# Reading a nanobody interface on MESH1, swap by swap

Let's begin with a glutamine. It sits on a helix of our target, the ppGpp hydrolase MESH1, where all three binding loops of a nanobody meet it. Around it lie acidic side chains, a small nonpolar patch and a pair of histidines.

Here is the target: MSSDAVLLLETVNFAAEKHRNQRRKDPDKTPYINHPIGVARILSHEGGVTDIQVLQAALLHDTVEDTDTSPAELEEKFGSVVAGIVQEVTDDKSLPKQERKRQQVEHAPHCSHQAKLVKLADKLYNLRDLNRCTPTGQDL

And here is the starting nanobody: QLQLVESGGGLVQAGGSMRLSCAASRNIDFYYLGWHRQAPGKQRELVAKIGWTSATYADSVKGRFTISRDNTKNTVYLQMNSLKVEDTAVYYCAAGWYSSPWDYWGQGTQVTVSS

Predicted structure:
Amino acid sequence: MSSDAVLLLETVNFAAEKHRNQRRKDPDKTPYINHPIGVARILSHEGGVTDIQVLQAALLHDTVEDTDTSPAELEEKFGSVVAGIVQEVTDDKSLPKQERKRQQVEHAPHCSHQAKLVKLADKLYNLRDLNRCTPTGQDL
Amino acid sequence: QLQLVESGGGLVQAGGSMRLSCAASRNIDFYYLGWHRQAPGKQRELVAKIGWTSATYADSVKGRFTISRDNTKNTVYLQMNSLKVEDTAVYYCAAGWYSSPWDYWGQGTQVTVSS
């Protein structure tokens, strides 16, 4: 069984490779990998979260949505629990926007505690990042 | 919406085998897939569930049933071996973006195991 430090390094290495050409939309064009790292750091540093699978999911949470990563690839590399958490925080973009919102409401009571932690940290990171730096080339 | 249509049910003698199929109306690559069953007078129960690469089974069917998926055909299968009379039920295919609850259900196919 790998140590937590090894697992986190393998996870961030995977995410960094997947996001290697992606940038945030802030004026500094910050490398995208700073976002999943920042989300995981909110959970560990501020939230006191020690569940390695939650931290791994935070590091991976945009890989399916934003890259060519599949849930099958995540399950094979990181196990069904981590892949499941990432799936819970990933929107089904094949659905119309109104249907996605309706399903989010219906599924919210069934959302795992692990996935709720990732979602909350993601929202907190994005709100803090918006206050720090307004995205370039976009209206509010 | 995703539509699911089961096929392959029917009558079979105890000890026999049967393969159920469930055809999906669109791509299932990102979905959890499963089979449930409901015997007369009983609650619907999970039989087998498959994520993307791994499967889990109810204790009552372990070693006898195998779930599989063929994403190129948008189809999920349940291979049922060493059938018992207590396996008699309506079998339902299910799919969901999340592992619970299931978003989509088929209408079911009857499996009857005679002694």

Every structure and outcome here is computed, not measured. Residues are numbered sequentially along each chain, without an antibody scheme.

Our glutamine is target Gln87. The binder's Phe30 in CDR1 and Trp97 in CDR3 hydrogen-bond to it, while Trp52 in CDR2 rests against it. We compare each mutant with the parent sequence, meaning the best design so far.

## 1. Tyr98His

Tyr98His likely disfavors complex formation, and heavily. In the parent sequence, this CDR3 tyrosine lies against target Glu88 and His107. With histidine, the nanobody has no reliable placement. A smaller, more polar ring may cover this surface poorly. We keep tyrosine.

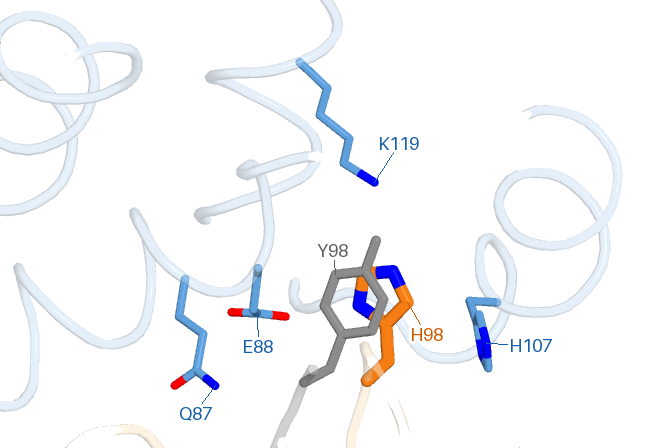
Tyr98His, with the old side chain gray, the new one orange, and target Gln87, Glu88, His107 and Lys119 blue. Each close-up shows one of several predicted models, with close polar atoms joined by dashes; only those that persist from model to model count as bonds in the text.

## 2. Tyr31Arg/Tyr32Thr

We check Tyr31Arg/Tyr32Thr in silico, and it looks like a major downgrade. In CDR1, Tyr31 hydrogen-bonds to target Asp92, while Tyr32 only grazes target Gly84 and Gln87. You might expect arginine to suit an aspartate, but no convincing complex emerges. Two rings leave together, so we cannot divide the blame, and neither swap is kept.

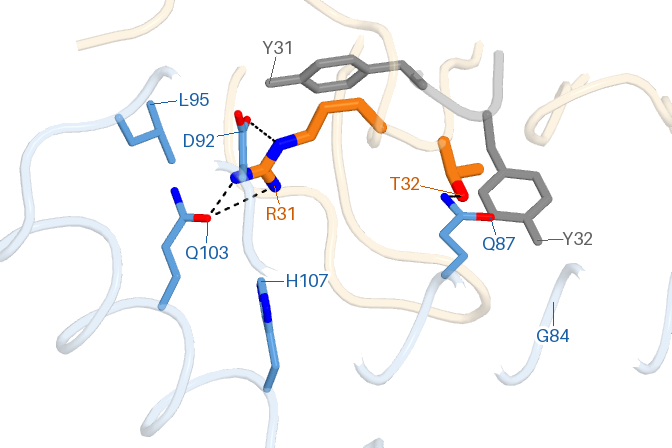
Tyr31Arg/Tyr32Thr beside target Gly84, Gln87 and Asp92.

## 3. Tyr32Ile/Trp52Met

For Tyr32Ile/Trp52Met, the direction of predicted binding is steeply downward. The binder's Trp52 spreads across target Pro71, Ala72, Glu75, Ala83 and Gln87, and its backbone bonds to Glu75. The mutant's position is uncertain. Flexible methionine probably cannot replace that broad indole, although losing the binder's Tyr32 could matter too. The parent sequence stands.

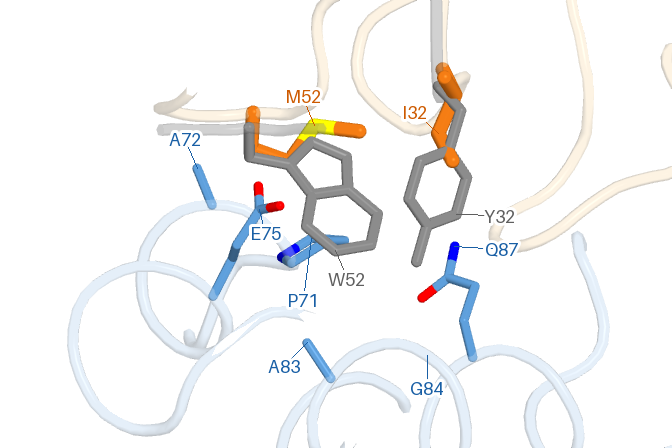
Tyr32Ile/Trp52Met with target Pro71, Ala72, Glu75, Ala83, Gly84 and Gln87.

## 4. Trp52Val/Pro101Arg

Now the binder is altered by Trp52Val/Pro101Arg, and its modelled grip is greatly loosened. Valine has little of tryptophan's reach across the nonpolar patch. In CDR3, a compact proline against target His107 and His110 gives way to a long, charged chain. Either swap could explain why the mutant finds no dependable fit, and we carry neither forward.

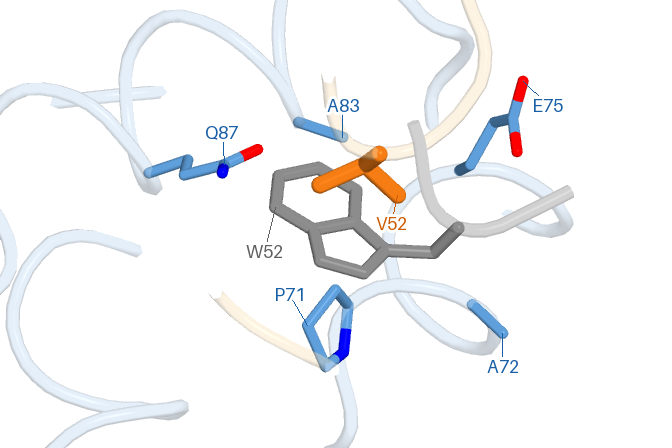
Trp52Val with target Pro71, Ala72, Glu75, Ala83 and Gln87.

## 5. Tyr98Phe

After Tyr98Phe, the binder is predicted to bind tighter. Only a hydroxyl is removed. The ring still meets target Glu88 and His107, and now reaches His110 and Cys111 as well. Plausibly, the less polar ring settles more snugly into this patch. This mutant becomes the parent sequence.

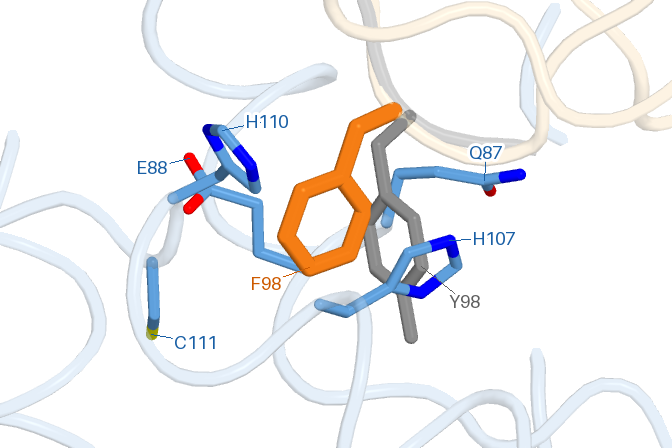
Tyr98Phe among target Gln87, Glu88, His107, His110 and Cys111.

## 6. Trp52Gln/Trp97Lys

When we assess Trp52Gln/Trp97Lys, it is expected to bind far less strongly than the parent sequence. The binder's Trp97 hydrogen-bonds to the backbone of target Gln87 and Thr90, and lies along those residues, Asp91, Asp92 and His107. With both tryptophans replaced, no trustworthy arrangement remains. Flexible polar chains apparently cannot stand in for this pair of rigid surfaces, even with acids nearby to attract lysine. Both tryptophans stay.

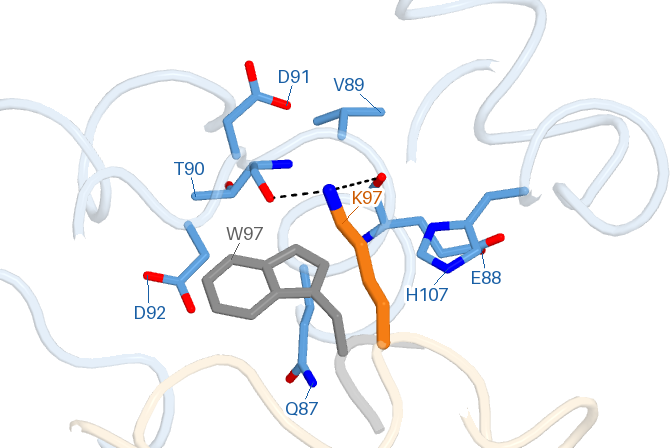
Trp97Lys beside target Gln87 through Asp92, and His107.

## 7. Phe30Arg/Phe98Tyr

Phe30Arg/Phe98Tyr is predicted to favor complex formation. At binder position 30, arginine gives up phenylalanine's contact with target Val64, keeps Pro71 and the backbone bond to Gln87, and adds a side-chain bond to that glutamine. The restored Tyr98 retains phenylalanine's packing and bonds to the backbone of target Glu88. Elsewhere, binder Ser54 gains a bond to target Ser80.

Notice that tyrosine ranks below phenylalanine when we swap it alone. That hints at a benefit from arginine, but the tyrosine now makes different contacts, so the credit belongs to the pair. Both enter the parent sequence.

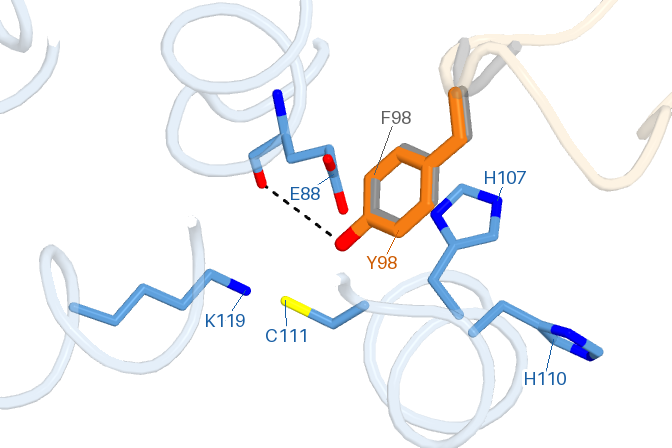
Phe98Tyr with target Glu88, His107, His110, Cys111 and Lys119.

## 8. Tyr104Gln

Checked in silico, Tyr104Gln looks like a large downgrade. This CDR3 tyrosine hydrogen-bonds to target Gln103, whereas glutamine makes no lasting contact. Binder Ser54 also loses its bonds to target Glu75 and Ser80, and binder Tyr98 its bond to target Glu88. Such distant losses suggest that Tyr104 helps seat the whole nanobody. We retain it.

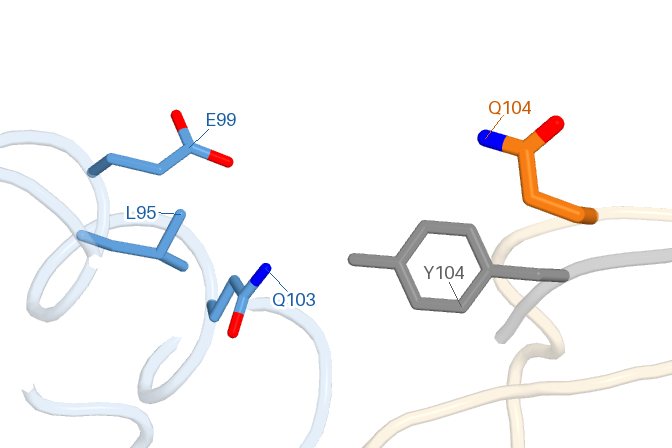
Tyr104Gln near target Leu95, Glu99 and Gln103.

## 9. Tyr32Leu

With Tyr32Leu, computed binding heads sharply downward. The tyrosine merely brushes target Ser80, Gly84 and Gln87, yet the leucine mutant cannot be placed with confidence. Those light contacts don't explain the result. Perhaps the ring supports the binder's own loops. Tyr32 stays.

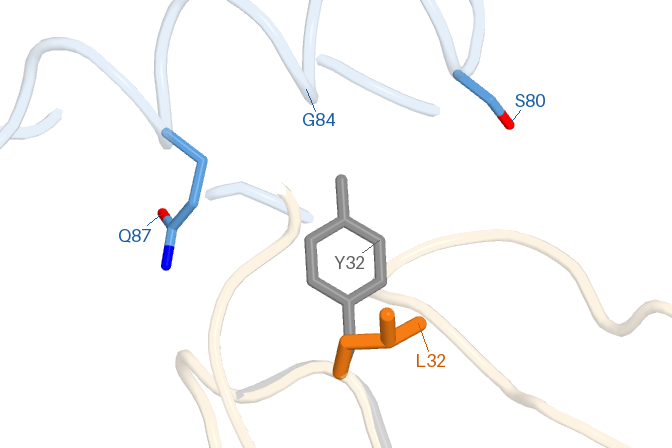
Tyr32Leu laid onto the parent sequence's pose, beside target Ser80, Gly84 and Gln87.

## 10. Arg30Thr/Tyr31Gln

Alter the binder by Arg30Thr/Tyr31Gln, and its predicted grip is much looser. These swaps remove the CDR1 side chains that bond to target Gln87 and Asp92, and no clear binding orientation survives. Both replacements can hydrogen-bond, but they may be too short to reach those partners. We keep the parent sequence.

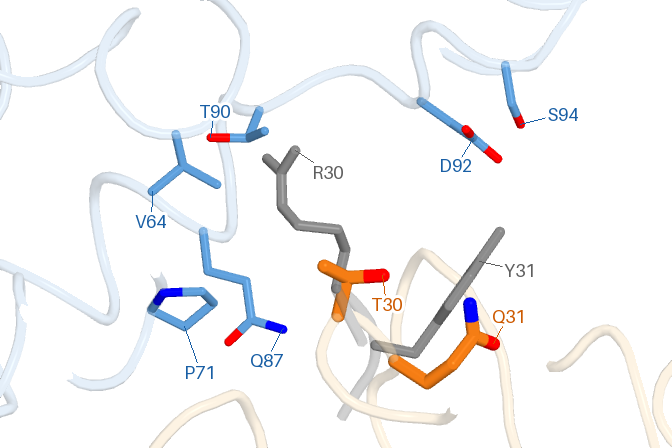
Arg30Thr/Tyr31Gln with target Val64, Pro71, Gln87 and Asp92.

## 11. Tyr31Thr

After Tyr31Thr, the binder likely binds far more loosely. Here position 31 is isolated, and this swap alone leaves the complex ill-defined. Threonine offers a hydroxyl, but presumably cannot deliver it to target Asp92 as tyrosine's long ring does. The swap is dropped.

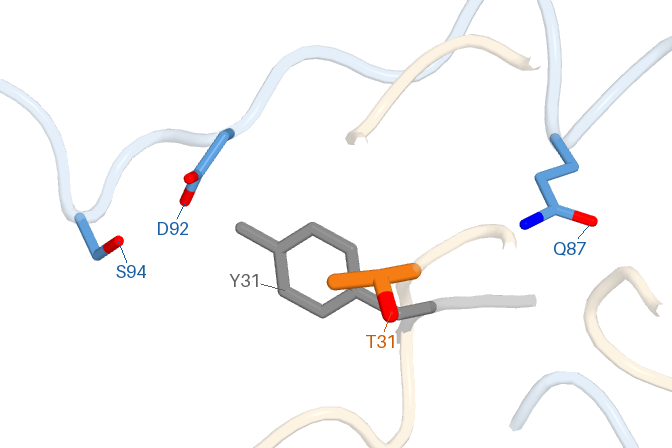
Tyr31Thr near target Gln87, Asp92 and Ser94.

## 12. Tyr31Arg

Assessed on its own, Tyr31Arg is expected to bind much less strongly than the parent sequence. Arginine has both length and a charge complementary to target Asp92, yet the bond from tyrosine gives way to no credible docking at all. Taken with threonine, this suggests that the ring's shape matters alongside its hydrogen bond. Tyr31 remains.

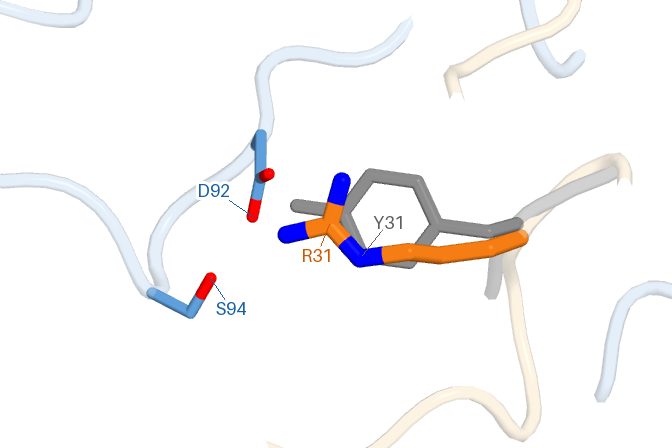
Tyr31Arg laid onto the parent sequence's pose, beside target Asp92 and Ser94.

## 13. Gly51Lys/Pro101Ser

For Gly51Lys/Pro101Ser, modelled binding moves a long way downward. The nanobody sits differently. In CDR2, Gly51 skims target Glu75, whereas Lys51 skims Gln103 and His107, across the site. Binder Pro101 rests on target His110, but serine holds no steady contact. Crowding beside binder Trp52 or a more flexible CDR3 could drive the shift. Neither swap is kept.

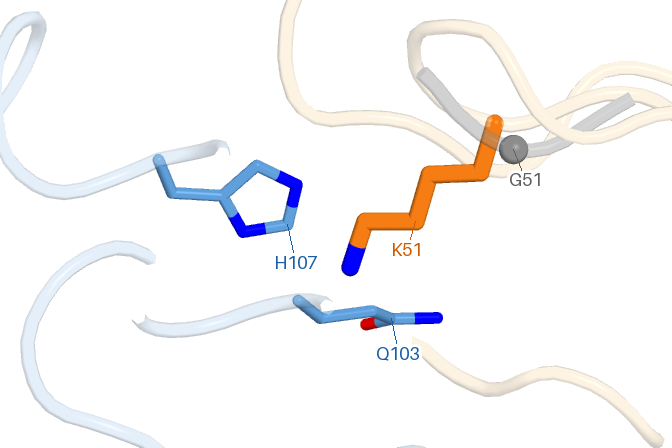
Gly51Lys near target Gln103 and His107, with the old binder laid onto the new pose.

## 14. Arg30Glu/Tyr98Met

Arg30Glu/Tyr98Met likely favors complex formation. Binder Glu30 keeps the contact with target Pro71 and the backbone bond to Gln87, but lacks arginine's side-chain bond. Binder Met98 lies against target Glu88, His107 and His110, giving up Cys111 and the bond to Glu88. Meanwhile, binder Pro101 regains target His107.

With hydrogen bonds lost, the contacts don't readily explain the gain. Methionine may mould itself to the histidine patch, but neither swap is tested alone. We carry both forward.

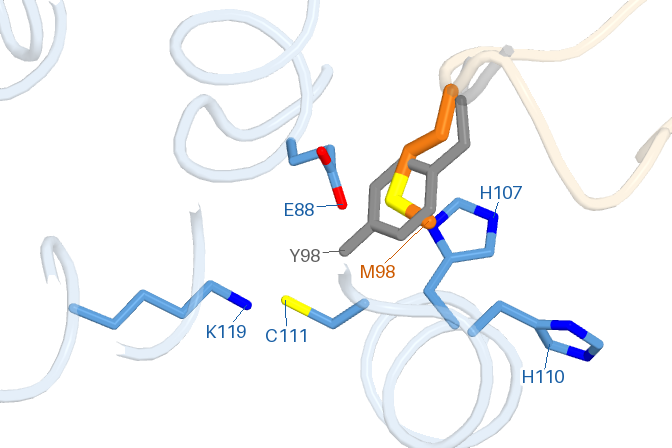
Tyr98Met with target Glu88, His107, His110, Cys111 and Lys119.

## 15. Tyr32Gly/Trp97Leu

In silico, Tyr32Gly/Trp97Leu looks like a severe downgrade. Leucine lacks the indole's hydrogen-bond donor and its broad face against target Gln87 and Thr90 through Asp92. Glycine removes a CDR1 ring that we already know is sensitive. Either loss may account for the mutant's unresolved placement, and the parent sequence is unchanged.

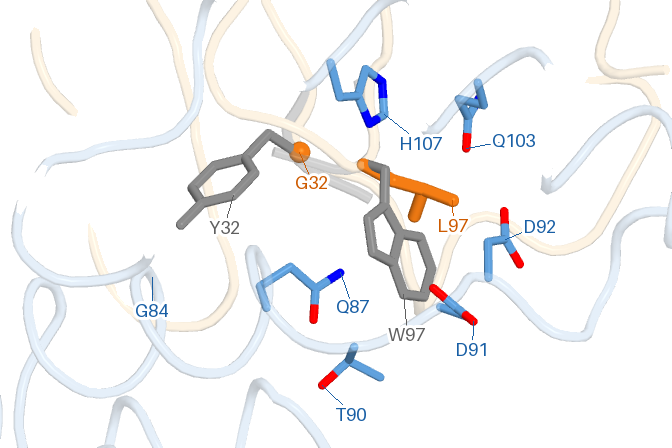
Tyr32Gly/Trp97Leu laid onto the parent sequence's pose, with target Gly84, Gln87, Thr90, Asp91 and Asp92.

## What MESH1 wants from a binder

Our best design is mutant 14, which differs from the start by Phe30Glu/Tyr98Met. It ranks far above the start, with a confidently predicted interface.

Here is its sequence: QLQLVESGGGLVQAGGSMRLSCAASRNIDEYYLGWHRQAPGKQRELVAKIGWTSATYADSVKGRFTISRDNTKNTVYLQMNSLKVEDTAVYYCAAGWMSSPWDYWGQGTQVTVSS

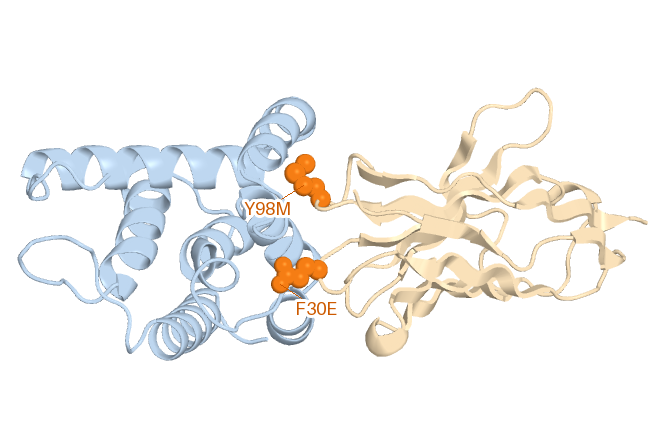
The final complex, with the target pale blue, the binder pale orange and the Phe30Glu/Tyr98Met side chains as orange spheres.

The predictions favor aromatic side chains around target Gln87: binder Trp52 on the proline and alanine patch, Trp97 along the neighbouring loop, and Tyr31 reaching target Asp92. They also favor keeping binder Tyr32 and Tyr104, although neither is a prominent contact in the final complex. Binder Thr53 and Ser54 supply hydrogen bonds to target Glu75, and binder Asp103 to target His107, though we never vary them.

At binder position 98, the predictions favor a sizeable, largely nonpolar side chain against the target histidines. Position 30 accepts either charge in the combinations we see, with its backbone bond to target Gln87 preserved.

They disfavor histidine at 98, the replacements tried for the tyrosines at 31, 32 and 104, and every pairing that removes a tryptophan, Gly51 or Pro101. Above all, they caution against trading a well-fitted ring for a positive charge simply because this surface is acidic.